Student: The target is a J domain-containing protein, and the binder is a 121-residue nanobody.

Target sequence: MHAKPPITMITDDSAYEILQVDKTASSEEILEKYEQLKSAYKKVRADTEDLRTKLAYQLKQIELDDAYLYLKKYQKL

Starting nanobody: QVQLQESGGGLVQAGGSLRLSCTTSGFTYGYSISSWFRQAPGEEREFVGAILSVSNITDYADSVKGRFTISRDNAKNTFYLQMNSLKTEDTAVYYCARLFVRTVDRDFDVWGQGTQVTVSS

Modelled complex:
């Protein structure tokens, strides 16, 4: 069984940048920021009538989720 | 630099099918919206449909819903437009476009050169 190429480009550095937290942040701080950003992105999607903005923020939500899962998996949060 | 190349355009009879491809070079993976647009002579460019690079979320113009399907193959850095039940009014130059969206970088658009689709009666 071979691994498929990843469809995302999440790395150690980009995961912290996407979540807008310092690399020294605690797991609680990371979760709090994740929930804050998730809520903000959901509000943008709900408030806009522009299809392109709506799709872009759906994508940003997915990117955010991937970054959080990356930190949980590879940084043992 | 990032470039898009369409392929698969041509002449097809009404009621027929055609599949367009759009391949990205210069950047292989990321978070993007992959879209098809079309422009008939004398008309403004119109949205046809879009797919996200990292999910199965799609959207289509009303005029093509049920007839056109967008799909992607991220391993090949390619997305597709399957056009079925073609009508003469589908005749246009079809453009692929990608909006690359990342929280840590500025968003940017890339457009292909266009491929002609001609539907004869």
């Amino acid at each position: 069984m071979h691994a498929k190429p990843p469809i995302t480009m999440i790395t150690d550095d980009s995961a912290y940048e996407i979540l807008q937290v310092d690399k020294t942040a605690s797991s609680e701080e990371i979760l709090e920021k994740y929930e804050q950003l998730k809520s903000a992105y959901k509000k943008v999607r709900a408030d806009t009538e522009d299809l392109r903005t709506k799709l872009a923020y759906q994508l940003k939500q997915i990117e955010l989720d991937d970054a959080y899962l990356y930190l949980k998996k590879y940084q043992k949060l | 630099q990032v470039q898009l190349q369409e392929s698969g355009g041509g002449l097809v009879q009404a009621g027929g099918s055609l599949r367009l491809s759009c391949t990205t070079s210069g950047f292989t993976y990321g978070y993007s919206i992959s879209s098809w647009f079309r422009q008939a002579p004398g008309e403004e460019r119109e949205f046809v449909g879009a797919i996200l690079s990292v999910s199965n979320i799609t959207d289509y113009a009303d005029s093509v819903k049920g007839r056109f399907t967008i799909s992607r193959d991220n391993a090949k850095n390619t997305f597709y437009l399957q056009m079925n039940s073609l009508k003469t009014e589908d005749t246009a130059v079809y453009y692929c476009a990608r909006l690359f969206v990342r929280t840590v970088d500025r968003d940017f658009d890339v457009w292909g050169q266009g491929t002609q689709v001609t539907v004869s009666s």

How does this design sit on the target?

Tutor: Every structure and outcome here is a prediction, with no measured affinity behind it. Numbering runs sequentially along each chain, without an antibody scheme.

The nanobody lies mainly along a target helix spanning L51 to D66. Its I33, F47, L52 and V101 cover a hydrophobic strip formed by target L51, L55, A56 and L59. Binder Y31 rests against target I10, L59, I62 and E63 and hydrogen-bonds to D66. Binder T103 hydrogen-bonds to target E63, and binder D109 forms a salt bridge with target R52. Each round makes a replacement in the template, meaning the best design so far.

Student: The first round is Y31->N, in CDR1. What happens?

Tutor: Predicted binding is reduced. Tyrosine spans the gap between the target's helix and I10 in its N-terminal loop, whereas the asparagine variant has no reliably modelled pose. Asparagine can hydrogen-bond, but probably lacks the reach and broad surface of the ring.

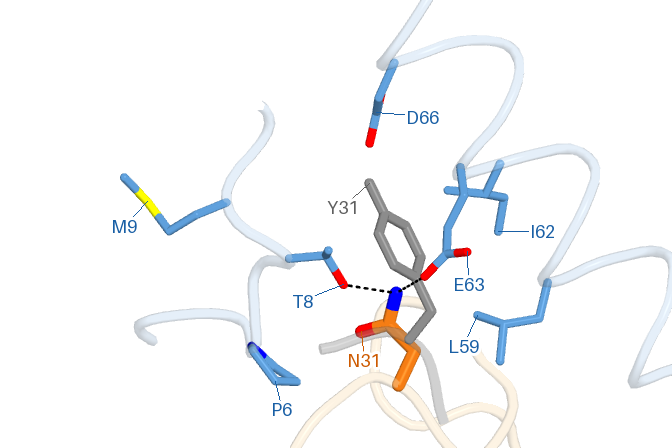
Y31->N near target L59, I62, E63 and D66, with the old side chain gray, the new one orange and target residues blue. These views use one predicted model apiece and draw its polar contacts as dashes; the description keeps to bonds found in a majority of the models.

Student: What about Y31->S?

Tutor: It also ranks worse than the template, and its placement is uncertain. Serine keeps a hydroxyl but holds it close to the backbone, presumably too far from target D66 and with little bulk to cover L59 or I62.

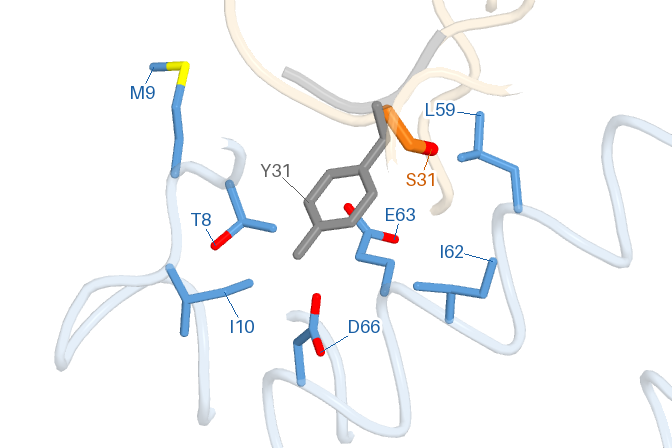
Y31->S laid onto the template's pose, near target I10, L59, I62 and D66.

Student: How does S53->P fare in CDR2?

Tutor: Predicted binding is greatly reduced. Serine only grazes target L59, so that contact seems too small to explain the drop. The variant gives no dependable pose, but proline restricts the backbone and may distort the loop carrying binder L52 and V54.

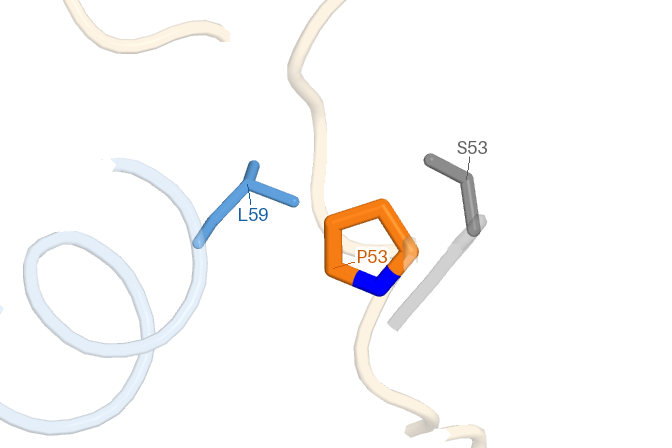
S53->P laid onto the template's pose, beside target L59.

Student: And I33->R, in CDR1?

Tutor: That is predicted to be very damaging. Isoleucine sits against target L55 and A56, in the hydrophobic strip. The arginine variant cannot be placed with confidence, plausibly because burying a long, charged side chain there is costly.

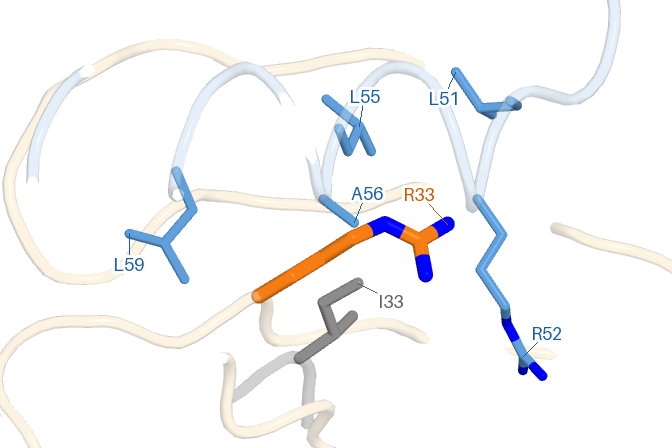
I33->R among target R52, L55, A56 and L59.

Student: What does D109->M do in CDR3?

Tutor: It ranks worse. Aspartate pairs with the positive charge of target R52, which neutral methionine cannot do. The new contacts are uncertain, but losing the salt bridge is a reasonable explanation.

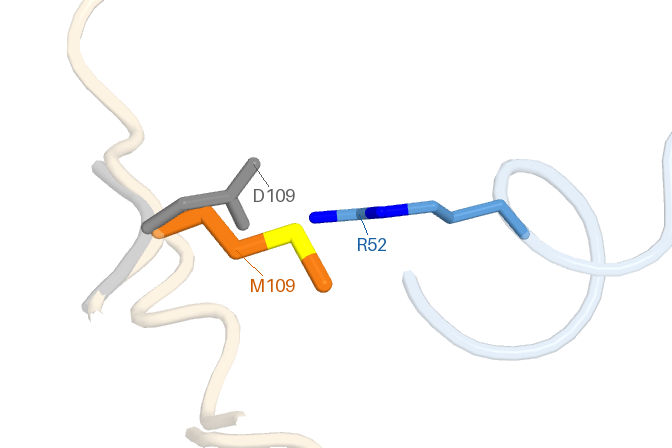
D109->M laid onto the template's pose, beside target R52.

Student: How about S55->N, in CDR2?

Tutor: Predicted binding is essentially unchanged, so the template keeps serine. Serine brushes target I62, and asparagine brushes both Q58 and I62, suggesting an edge position where either small polar residue fits. Binder Y31 loses contact with target I10, and binder I57 with target Q58, at no evident net cost.

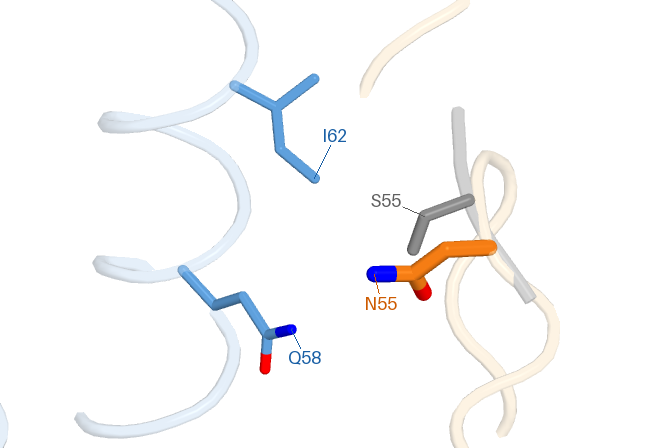
S55->N beside target Q58 and I62.

Student: What comes of R102->H, in CDR3?

Tutor: It is predicted to be tolerated, ranking about level. Arginine makes only glancing contact with target K60 and E63, while histidine has a backbone hydrogen bond with K60. An added bond need not raise the ranking, and the starting design remains the template.

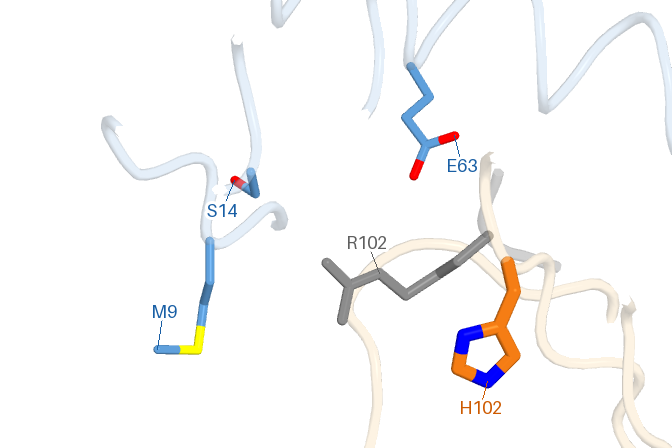
R102->H with target M9, S14 and E63.

Student: What about I33->L, in CDR1?

Tutor: Predicted binding is greatly improved, and this becomes the template. Isoleucine touches target L55 and A56, while leucine here touches only L55. Around it, framework F37 and F47 gain contact with target R52, and binder D59 with target L55. Binder Y31, L99 and V101 lose contact with target I62, R52 and A56, respectively.

Leucine is similarly hydrophobic but branches farther from the backbone. That shape may let the nanobody settle differently on the helix and bring its framework into play.

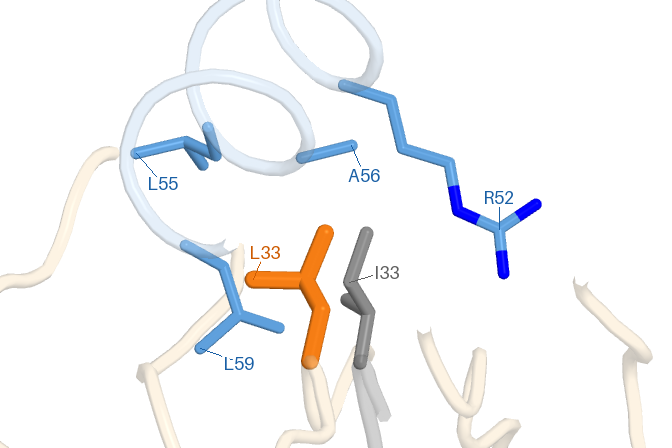
I33->L among target R52, L55, A56 and L59.

Student: With L33 in place, how does Y31->T fare?

Tutor: It ranks far worse. In this template, tyrosine contacts target T8, I10, L59, E63 and D66 and keeps its hydrogen bond to D66. Threonine yields no trustworthy pose. Like asparagine and serine, it is probably too short to fill the site.

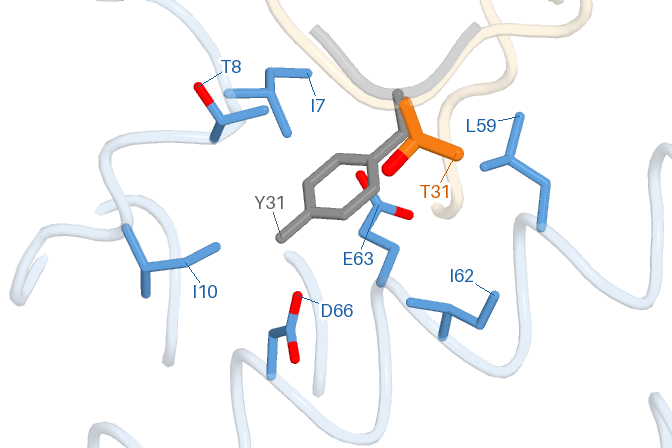
Y31->T laid onto the template's pose, near target T8, I10, L59 and D66.

Student: And T58->S, in CDR2?

Tutor: This ranks better and is carried forward. Neither residue keeps a steady contact with the target. Elsewhere, binder Y29 gains a hydrogen bond to target E63, and binder Y31 regains target I62. Removing a methyl group may adjust the loop, but no direct contact explains the gain.

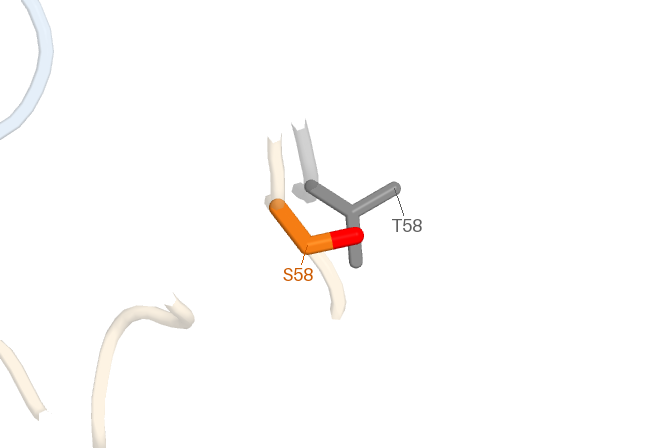
T58->S, with no target residue close enough to be drawn.

Student: What does L33->N do to that template?

Tutor: Predicted binding is sharply reduced. Leucine now lies against both target L55 and A56, while the variant's position is unresolved. Asparagine is close to leucine in size, which points to its polar amide as the likely problem on this nonpolar surface.

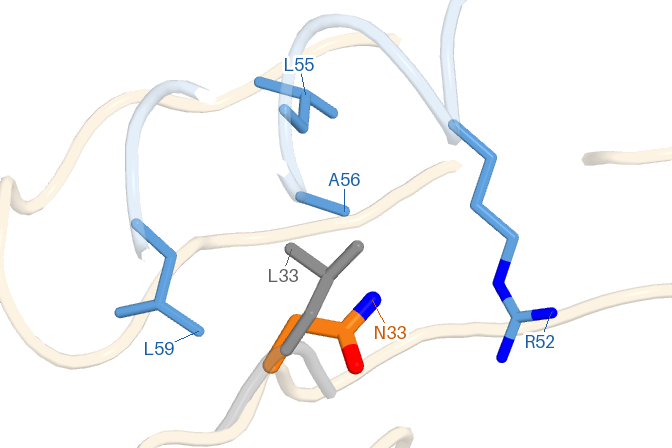
L33->N laid onto the template's pose, near target L55 and A56.

Student: How does D59->R fare in CDR2?

Tutor: It is predicted to be very damaging. Arginine touches target L51 and L55 just as aspartate does, although binder L33 loses target A56. Repulsion from nearby target K54 is conceivable, but the contacts say little about why the drop is so large.

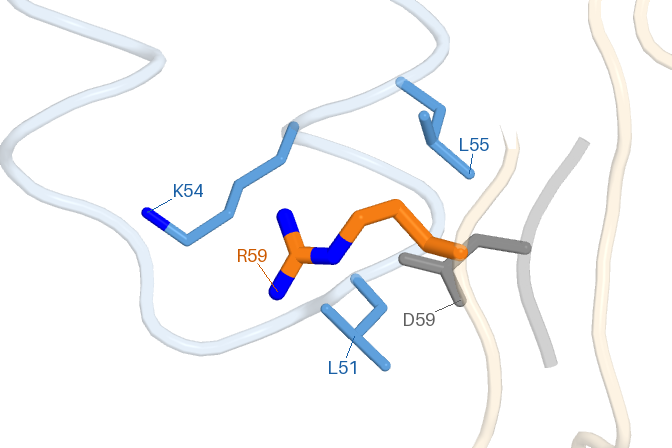
D59->R beside target L51, K54 and L55.

Student: And a hydrophobic residue there, D59->I?

Tutor: That ranks far worse too. Contact with target L51 and L55 persists. Target A56 trades binder L33 for V101, and binder F47 loses target R52. Since isoleucine is neutral, repulsion cannot explain both results. Both replacements remove a negative charge, add bulk and disturb binder L33, so aspartate may help seat this part of the interface.

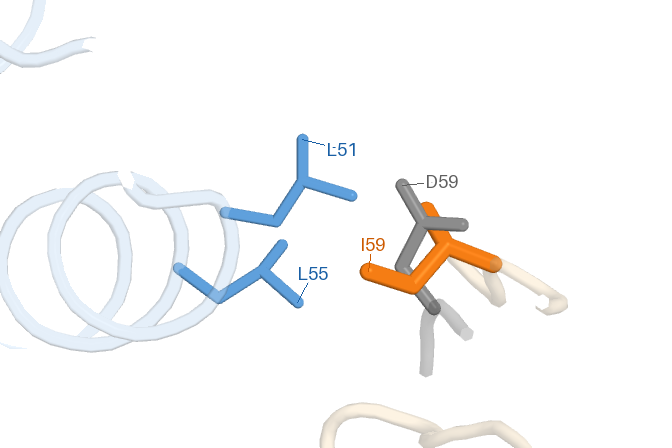
D59->I beside target L51 and L55.

Student: What happens with A50->E, in CDR2?

Tutor: Predicted binding is greatly reduced. Alanine lightly touches target L55, and the glutamate variant has no reliable placement. A light contact need not mean spare room: a larger, charged group probably fits poorly beside the hydrophobic strip.

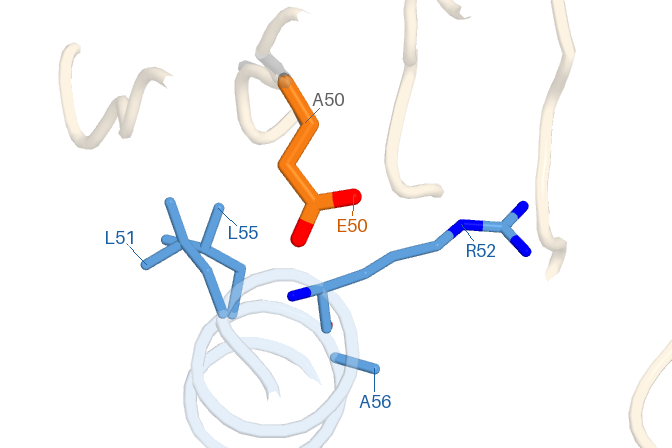
A50->E laid onto the template's pose, near target L51, R52 and L55.

Student: What about G30->R, in CDR1?

Tutor: Predicted binding is about unchanged, and glycine stays. Glycine skims target T8, whereas arginine makes a backbone-to-backbone hydrogen bond with it, and binder V104 loses target E17. The new bond does not use arginine's side chain, which may contribute little.

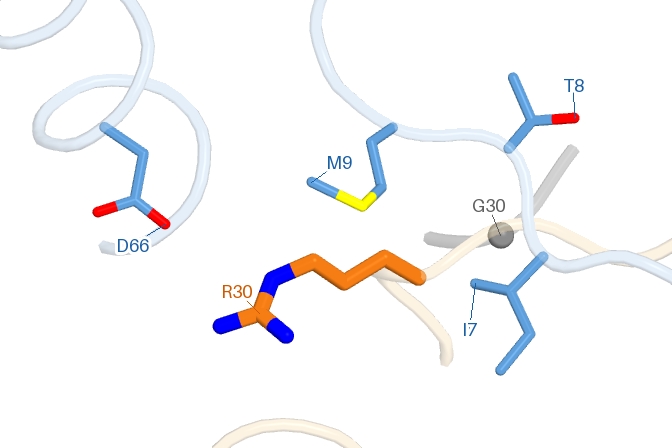
G30->R near target I7, T8, M9 and D66.

Student: How does Y31->R compare with the template?

Tutor: It ranks worse. Arginine keeps contact with target L59, forms a salt bridge with D66 and hydrogen-bonds to the backbone of T8, but gives up tyrosine's packing against I10, I62 and E63. Binder S35 and T103 gain contacts with target R52 and E17, respectively, while binder Y29, V54 and V104 lose theirs with target E63, I62 and E17. Taken with the shorter replacements, this suggests that reach and polar bonds cannot substitute for the aromatic ring.

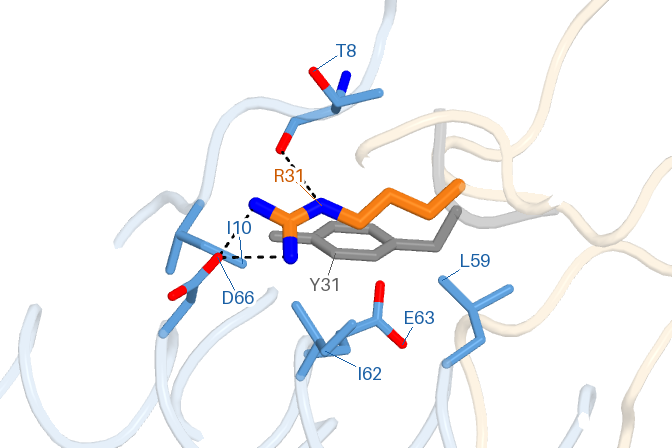
Y31->R among target T8, I10, L59, I62 and D66.

Student: And V104->P, in CDR3?

Tutor: It is predicted to be advantageous and joins the template. Valine rests on target E17, while proline reaches both E17 and Q20. Binder T103 gains a hydrogen bond to target K60, and binder R106 a salt bridge with target E17. Binder Y29 loses its bond to target E63, and binder V101 its contact with target K60. Proline may hold CDR3 in a shape that suits this charged patch.

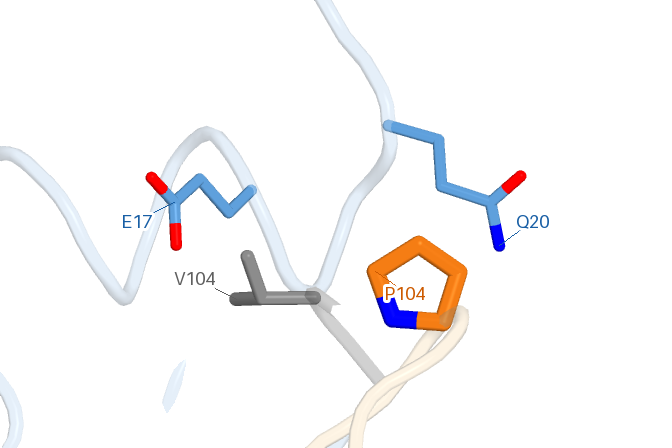
V104->P beside target E17 and Q20, with the old binder laid onto the new pose.

Student: With P104 present, what does L33->N do?

Tutor: Again it ranks far worse. Leucine still covers target L55 and A56, and asparagine again leaves the pose in doubt. The change in CDR3 does not appear to relax the need for a hydrophobic residue here.

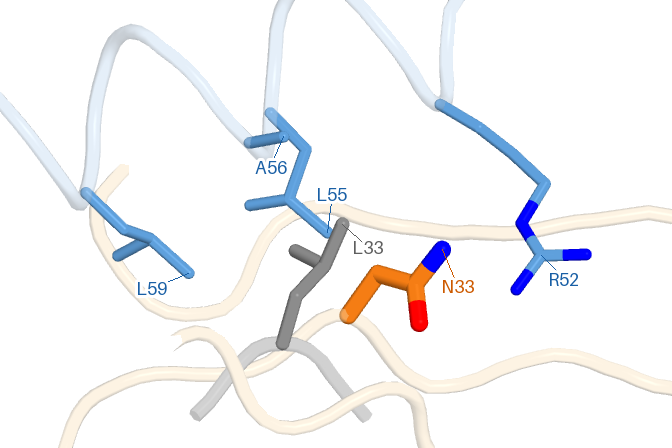
L33->N among target R52, L55, A56 and L59.

Student: What comes of G30->Y, in CDR1?

Tutor: It is predicted to be tolerated, with no real gain, so the template stands. Glycine here shares a backbone hydrogen bond with target I7, while tyrosine instead lies against I7 and M9. Target T8 gains binder F27 but loses Y31, and binder R106 loses its salt bridge with target E17. The gains and losses may roughly cancel.

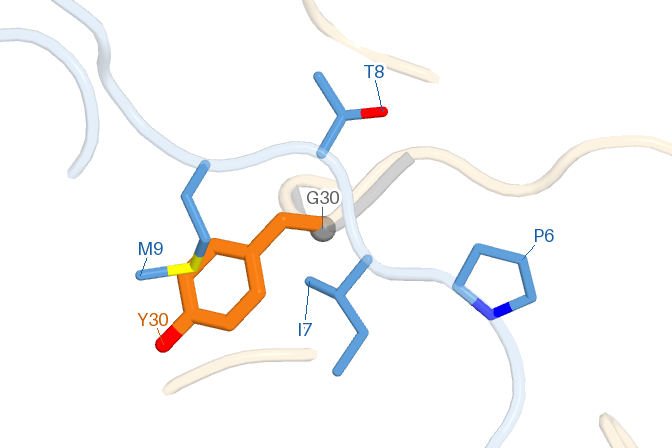
G30->Y near target P6, I7, T8 and M9.

Student: Which design ranks best overall?

Tutor: The one carrying I33->L + T58->S + V104->P. It ranks far better than the start, and its interface is predicted with confidence.

Final nanobody: QVQLQESGGGLVQAGGSLRLSCTTSGFTYGYSLSSWFRQAPGEEREFVGAILSVSNISDYADSVKGRFTISRDNAKNTFYLQMNSLKTEDTAVYYCARLFVRTPDRDFDVWGQGTQVTVSS

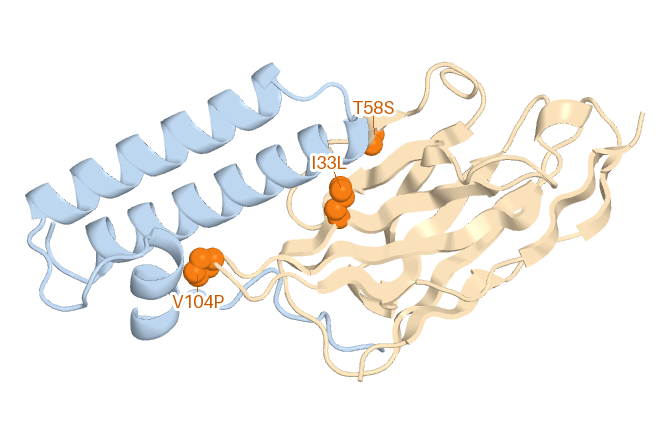
The whole final complex, with the target pale blue, the binder pale orange and the side chains from I33->L + T58->S + V104->P as orange spheres.

Student: So what does this target want from a binder?

Tutor: The predictions favor a well-fitted hydrophobic cover for the helix. Leucine at binder position 33 suits target L55 and A56 much better than isoleucine, with binder F47, L52, V54 and V101 covering the surrounding surface. At binder position 31 they favor tyrosine, whose ring spans loop and helix while its hydroxyl can reach target D66.

Around that core, they favor complementary polar groups. Binder D109 pairs with target R52, which also rests against framework F37 and F47. Binder D107 pairs with target K60, binder R102 and R106 with target E17, and binder T103 hydrogen-bonds to target K60 and E63. The nanobody also does best with a small A50, an acidic D59, serine at 58 and proline at 104, while positions 30, 55 and 102 tolerate the replacements tried.

The predictions argue against polar or charged residues at binder position 33, short polar residues or arginine at 31, glutamate at 50, proline at 53, and giving up the aspartate at 59 or 109.